Engineer: The target is beta-phosphoglucomutase: MCKAFIFDLDGVITDTAELHFQAWSKLALEENLVFTREINEQLRGISRRDSLDIILAENVRSESQIAKMMERKNDVYLDLLNSITKDDILPGILELLLELNARQIKVVLASASRNARGILLRLGLIPLFDAIADGWSVERSKPAPDVFIHAAGQVGVNANDCVVVEDAQAGVEAGKTAGMKVIGIGPESRVGAADWRVDDTAAINLKQVLEQF

The starting minibinder is: SKKEKKEKEFLKKLKKAIKEFKKDFDELAKEEGSEAKASAKKSKKSLEKLLLEVLINPENFKNSDEEDRKEFDEYKEEVRSLYIKFKELLDQ

Co-folded model of the target and the binder:
């Protein structure tokens, strides 16, 4: 019997990719660095530090300067997050969260982001989540299963009773490694290892998932 | 207190709303066709707003007496149950 749903944040609850692009663009402009959408594609799935290393390219900065640049990018990103509202919840997700709550299935966020709680607050979703496992919670990132195992532990549910909702290949792998079932959002080439695959968040069919669990 | 008065008014609102949704469900469950489904959809959408209100309402009744807290918890469970009933009606 399914007892918990564990959600990734980006690409599942909301889409913050454009805000990250805008924050990097502002930093690059201030530092006279070249930054384009093509360079931004190289940042997919990598850390903030590795992202900055790509943006710096041949330009040299001290470790102190790099730390301050990352802090400035994060401050810009946090300012951009101030414009997030409930309208930024991805299609179908609010109804899914409400139905999970109505069925008394635990709802947990598991995100690499250290801003996850603040984002949920701005979306108005904090009361719908029973727990948050964020970037402050674990050392090993996806595809290691650590954040999902931690998330299940926070609500006292066994991995076998959990469903993970993910849109990234590394997240699907992490959920499967944790011993959980996974709903993958996106193309077969990215999320085909998931137990259920849908094209977008609106297509998640909770009745089907619960019947097949 | 002013806070207690707001809480009792909210409980009164919940009781009335639950009664009305139960009546709506009973009537719509007997009906068939596209018009009945459209009405059930409207009722479910209104019920979604009520469910969200009870789930995200900053009034958690923690400063209320024990009877008011118990009453709120019971009404919250009734709203949850009604939401599932409407969802299942529409999925038929």
């Amino acid at each position: 019997m399914c007892k918990a749903f564990i959600f990734d944040l980006d690409g599942v609850i909301t889409d913050t990719a454009e805000l990250h692009f805008q924050a990097w663009s502002k930093l690059a402009l201030e530092e006279n660095l070249v930054f384009t959408r093509e360079i931004n594609e190289q940042l997919r799935g990598i850390s903030r530090r590795d992202s900055l290393d790509i943006i710096l390219a041949e330009n040299v900065r001290s470790e102190s300067q790099i730390a301050k640049m990352m802090e400035r990018k994060n401050d810009v990103y946090l300012d951009l997050l101030n414009s997030i509202t409930k309208d930024d919840i991805l299609p179908g997700i609010l109804e899914l969260l409400l139905e999970l709550n109505a069925r008394q299935i635990k709802v947990v966020l598991a995100s690499a982001s250290r801003n996850a709680r603040g984002i949920l607050l701005r979306l108005g979703l904090i009361p719908l989540f029973d727990a948050i496992a964020d970037g402050w919670s674990v050392e090993r990132s996806k595809p290691a299963p650590d954040v999902f195992i931690h998330a299940a532990g926070q609500v006292g549910v066994n991995a076998n009773d959990c469903v993970v909702v993910e849109d990234a290949q590394a997240g699907v792998e992490a959920g499967k490694t944790a011993g959980m079932k996974v709903i993958g959002i996106g193309p077969e080439s990215r999320v085909g290892a998931a137990d259920w695959r849908v094209d977008d968040t609106a297509a998640i069919n909770l009745k089907q998932v619960l019947e097949q669990f | 207190s002013k806070k207690e008065k707001k809480e009792k008014e909210f409980l009164k609102k919940l009781k009335k709303a639950i009664k009305e949704f139960k009546k709506d469900f009973d009537e719509l469950a007997k009906e068939e066709g596209s018009e009945a489904k459209a009405s059930a959809k409207k009722s479910k959408k209104s019920l979604e707003k009520l469910l969200l209100e009870v789930l995200i309402n900053p009034e958690n009744f923690k400063n209320s007496d024990e009877e008011d807290r118990k009453e709120f918890d019971e009404y919250k469970e009734e709203v949850r149950s009604l939401y599932i009933k409407f969802k299942e009606l529409l999925d038929q």

Analyst: Every structure here, and every verdict on whether binding rises, falls or holds, is computed rather than measured.

Engineer: What does L55F do in the binder's second helix?

Analyst: It is strongly disfavored by the calculation. L55 packs against the target's N101 and L128, and with phenylalanine no reliable complex emerges. The rigid ring is probably too bulky for that space.

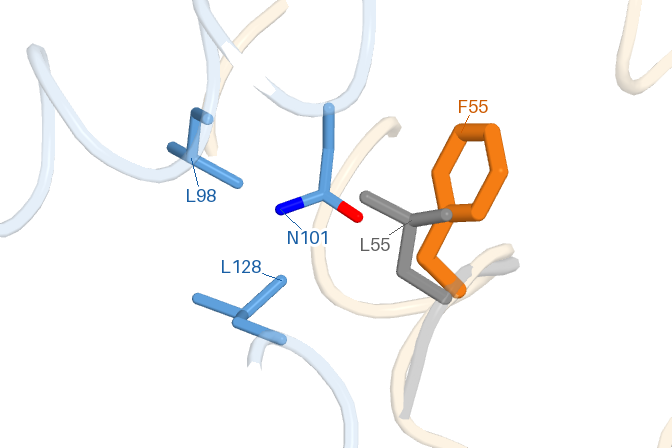
L55F near target L98, N101 and L128, with the old side chain gray, the new one orange and target residues blue. In every panel, a dashed line is a polar contact in that particular model; the description keeps to bonds found in a majority of the models.

Engineer: And E48D, in the same helix?

Analyst: Predicted affinity is higher, so this becomes the parent sequence. Both acids sit near the like charge of target E95, but aspartate also packs against target L98, and binder Y83 gains contact with target A102. The shorter side chain may let the helices settle closer.

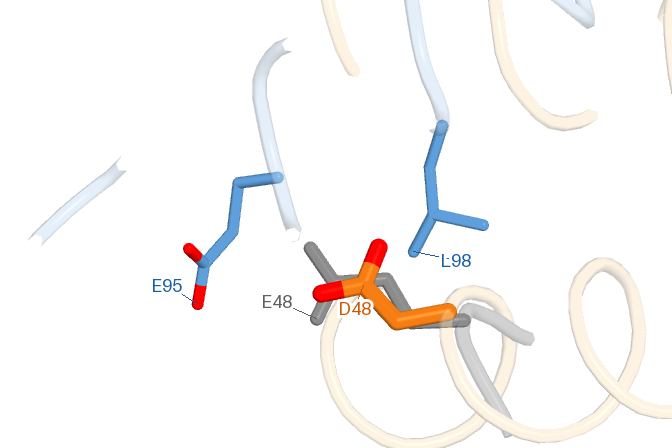
E48D beside target E95 and L98.

Engineer: What about L52G with I56F?

Analyst: The pair is predicted to be severely damaging. In the parent sequence, L52 lies against target L98 and L128, and I56 against target P127; the mutant has no dependable placement. Glycine removes a hydrophobic side chain and tends to weaken helices, while phenylalanine adds bulk. Either could be responsible.

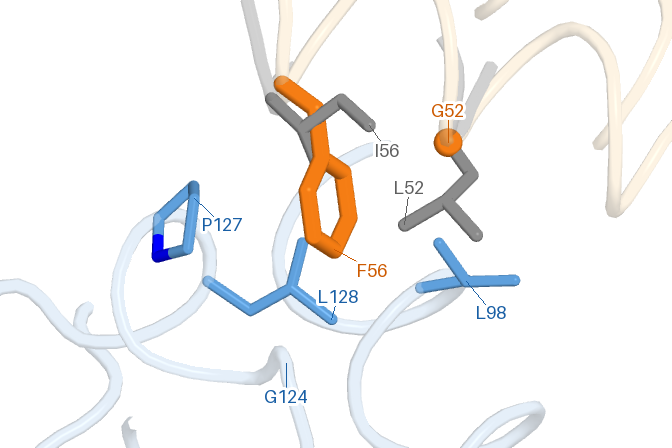
L52G and I56F near target L98, G124, P127 and L128.

Engineer: Suppose L51Q, L55V and K87F come together.

Analyst: Predicted affinity falls sharply, and the binder's position becomes uncertain. L51 normally covers target L98, and K87, in the third helix, forms a salt bridge with target E99. The mutant makes the first contact polar, removes the bridging charge and shortens the side chain facing target L128, so blame cannot be divided.

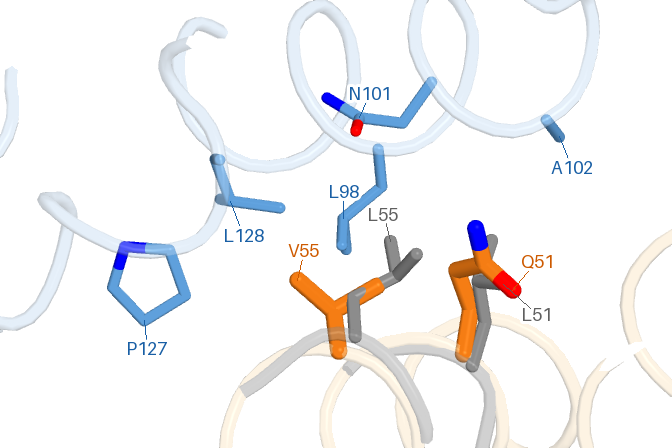
L51Q and L55V near target L98, N101, A102, P127 and L128.

Engineer: How do Y83V and E88W fare in the third helix?

Analyst: The calculation heavily disfavors them and finds no convincing complex. Binder Y83 spans target L98, E99 and A102, while E88 only grazes target R103. Valine probably cannot cover what the ring does, though the large tryptophan may also interfere.

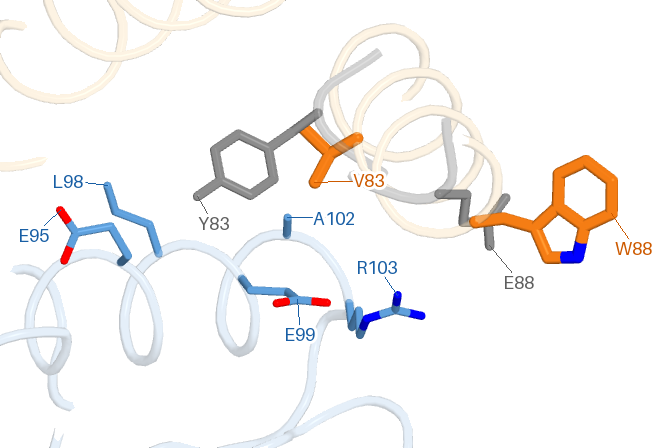
Y83V and E88W, laid onto the parent's pose, near target L98, E99, A102 and R103.

Engineer: And E77Q, Y83L and I84E?

Analyst: This mutant also has far lower predicted affinity, with no trustworthy pose. Binder E77 merely brushes target Q104, so the likelier costs are losing the Y83 ring and putting a charge where I84 packs against target A102 and R103.

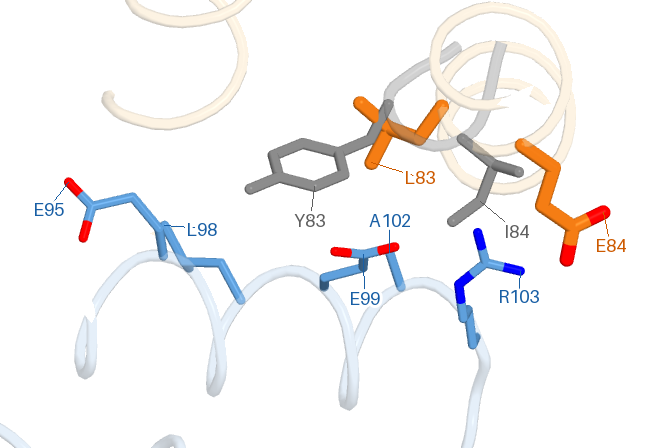
Y83L and I84E, laid onto the parent's pose, near target L98, E99, A102 and R103.

Engineer: What happens with L55I, I84S and K87L?

Analyst: They are predicted to be very damaging, leaving the docking unresolved. Isoleucine branches closer to the backbone than leucine and may fit target N101 and L128 poorly. Serine offers target A102 little hydrophobic surface, and leucine cannot form a salt bridge with target E99.

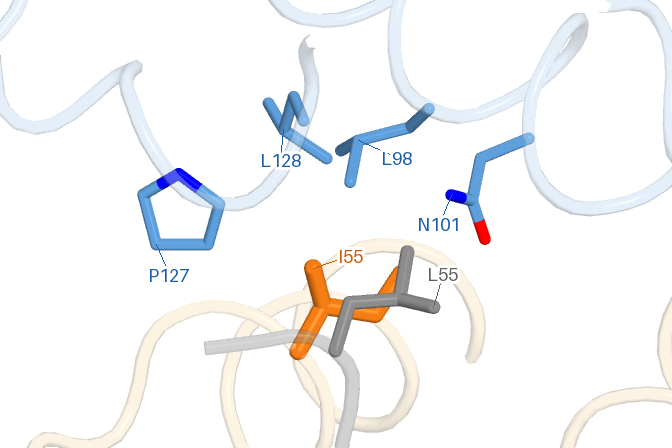
L55I near target L98, N101, P127 and L128.

Engineer: How about R80H with I84V?

Analyst: Predicted affinity drops steeply. Binder R80 hydrogen-bonds to the backbone of target N101 and rests against target A102 and Q104, but the mutant yields no credible arrangement. Histidine is shorter and usually uncharged, and valine trims the neighboring contact; this pair alone cannot separate their effects.

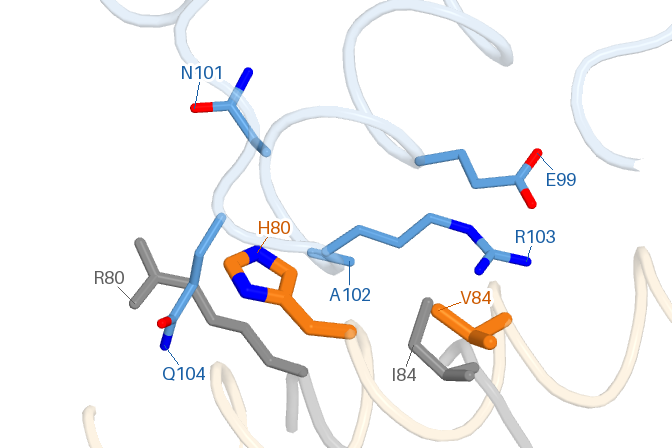
R80H and I84V near target N101, A102, R103 and Q104.

Engineer: What does E88D do by itself?

Analyst: It is predicted to be tolerated, with essentially no change. Aspartate turns a glancing contact with target R103 into a salt bridge, perhaps too exposed to water to add much. The parent sequence still carries only E48D.

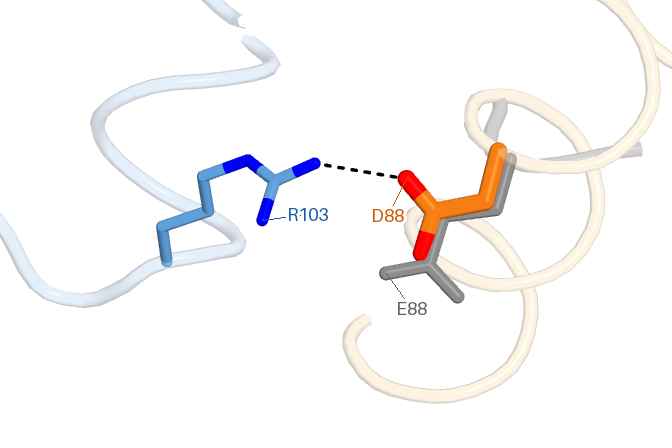
E88D beside target R103.

Engineer: And R80K with I84V?

Analyst: The calculation favors this pair, and both enter the parent sequence. K80 keeps only the packing on target A102, giving up the hydrogen bond, while V84 still meets target A102 and R103. Binder E88 gains a salt bridge to target R103, and binder D91 a backbone hydrogen bond to target K207.

Since the R80H mutant also had valine, histidine is what sets it apart. Position 80 seems to suit a long, flexible, positive side chain, though the gain here cannot be assigned to either substitution.

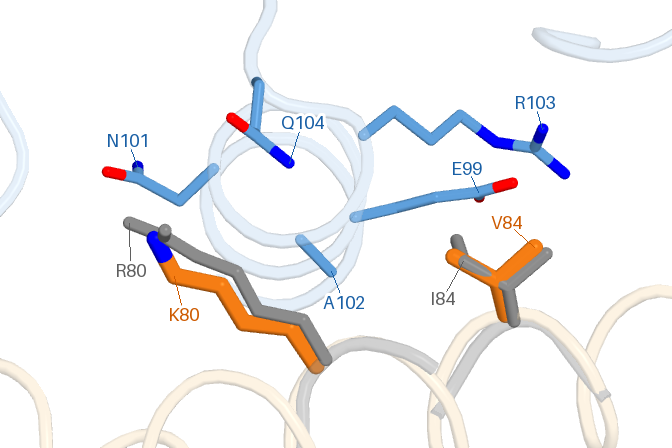
R80K and I84V near target N101, A102, R103 and Q104.

Engineer: What comes of D48Q, E77K and E88P?

Analyst: Much lower predicted affinity, and no well-defined complex. Glutamine removes the like charge near target E95 but lengthens the side chain beside target L98, and lysine reverses a peripheral charge near target Q104. Proline loses the bridge to target R103 and probably distorts the third helix.

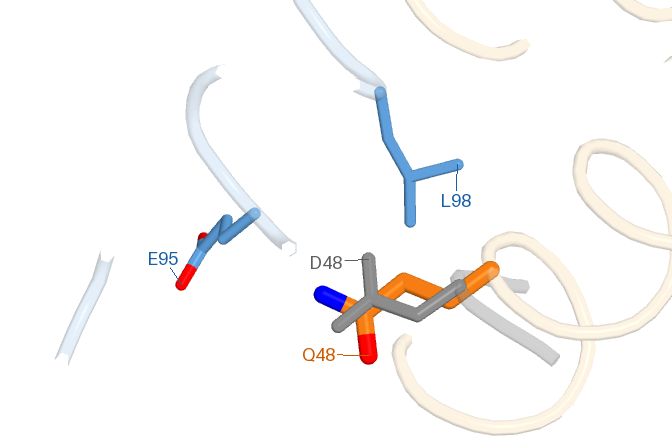
D48Q beside target E95 and L98.

Engineer: And D73E, in the third helix?

Analyst: The calculation is indifferent to it, so the parent sequence stays. Neither acid makes lasting contact with the target.

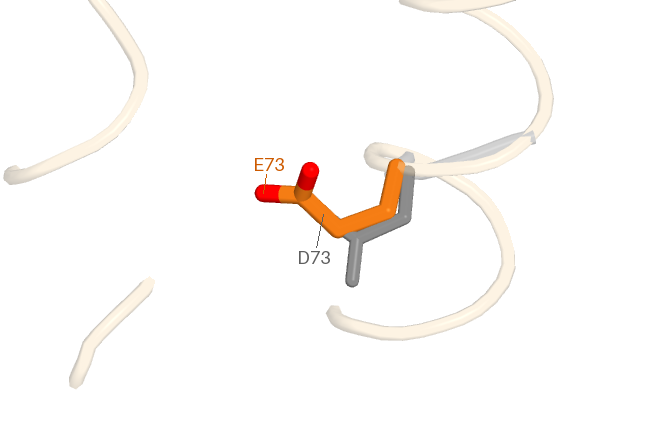
D73E, with no target residue close enough to draw.

Engineer: What about D48M with L55N?

Analyst: These are strongly disfavored by the calculation, which cannot place the binder with confidence. Asparagine puts a polar amide where leucine meets target L128, and methionine may be too long beside target L98. As with D48Q, any benefit from removing the charge cannot be judged separately.

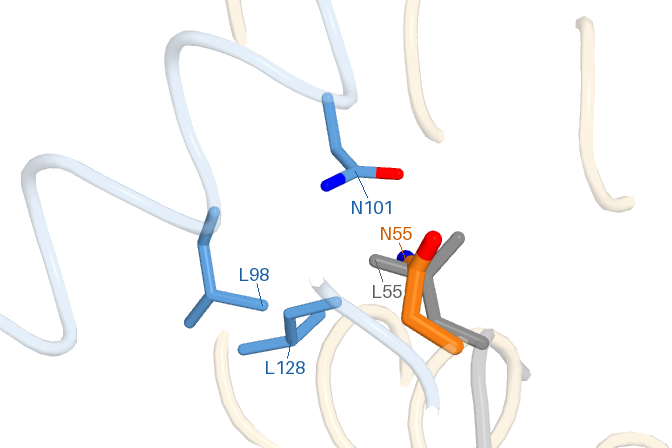
L55N near target L98, N101 and L128.

Engineer: How do I56T, S64A and E88D fare together?

Analyst: They are predicted to be advantageous, and all join the parent sequence. The smaller T56 still packs against target P127, D88 keeps the bridge to target R103, and position 64, in a binder loop, has no stable target contact either way. E88D was neutral alone earlier, and these preserved contacts do not explain the gain.

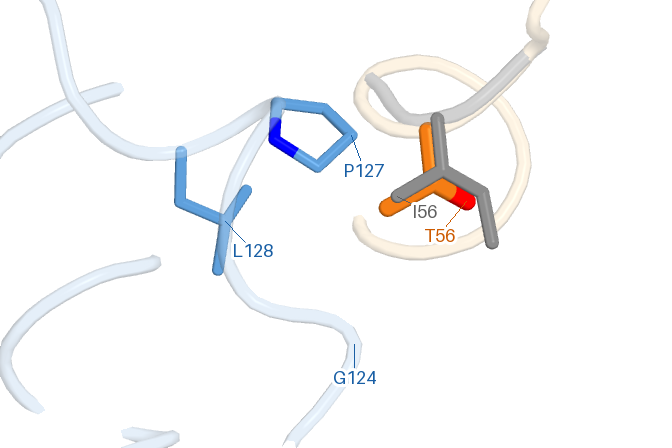
I56T near target G124, P127 and L128.

Engineer: And L52V with D88F?

Analyst: Predicted affinity is far lower, and the binder docks differently. In the parent sequence, L52 packs against target L94 and L98; V52 meets target R103 instead, while F88 lands on target P127. Shortening the leucine and removing the salt bridge may both undermine the original arrangement.

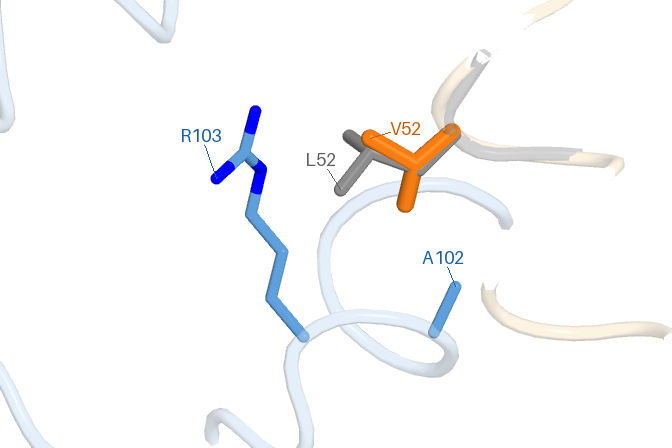
L52V near target A102 and R103, with the old binder laid onto the new pose.

Engineer: Which design is best overall?

Analyst: The one carrying E48D, I56T, S64A, R80K, I84V and E88D, which is predicted to bind far better than the start: SKKEKKEKEFLKKLKKAIKEFKKDFDELAKEEGSEAKASAKKSKKSLDKLLLEVLTNPENFKNADEEDRKEFDEYKEEVKSLYVKFKDLLDQ

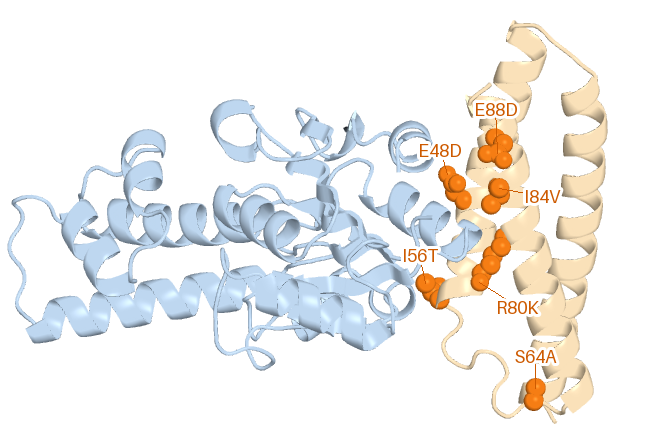
The final complex, target pale blue and binder pale orange, with side chains that differ from the start as orange spheres.

Engineer: What does this target want from a binder?

Analyst: The predictions favor leucines at binder positions 51, 52 and 55, covering target L94, L98, N101 and L128, and tyrosine at 83 across target L98, E99 and A102. Compact side chains suit the surroundings: aspartate at 48, threonine at 56 and valine at 84. Lysine suits 80, against target A102. At the rim, binder K87 and D88 complement target E99 and R103, while binder E77 and D91 hydrogen-bond to target Q104 and K207.

The predictions argue against phenylalanine at 55 and histidine at 80. More tentatively, since these substitutions came in groups, avoid shrinking the leucines or the tyrosine, making their contacts or position 84 polar, removing the salt bridges, or putting glycine or proline in the contact helices.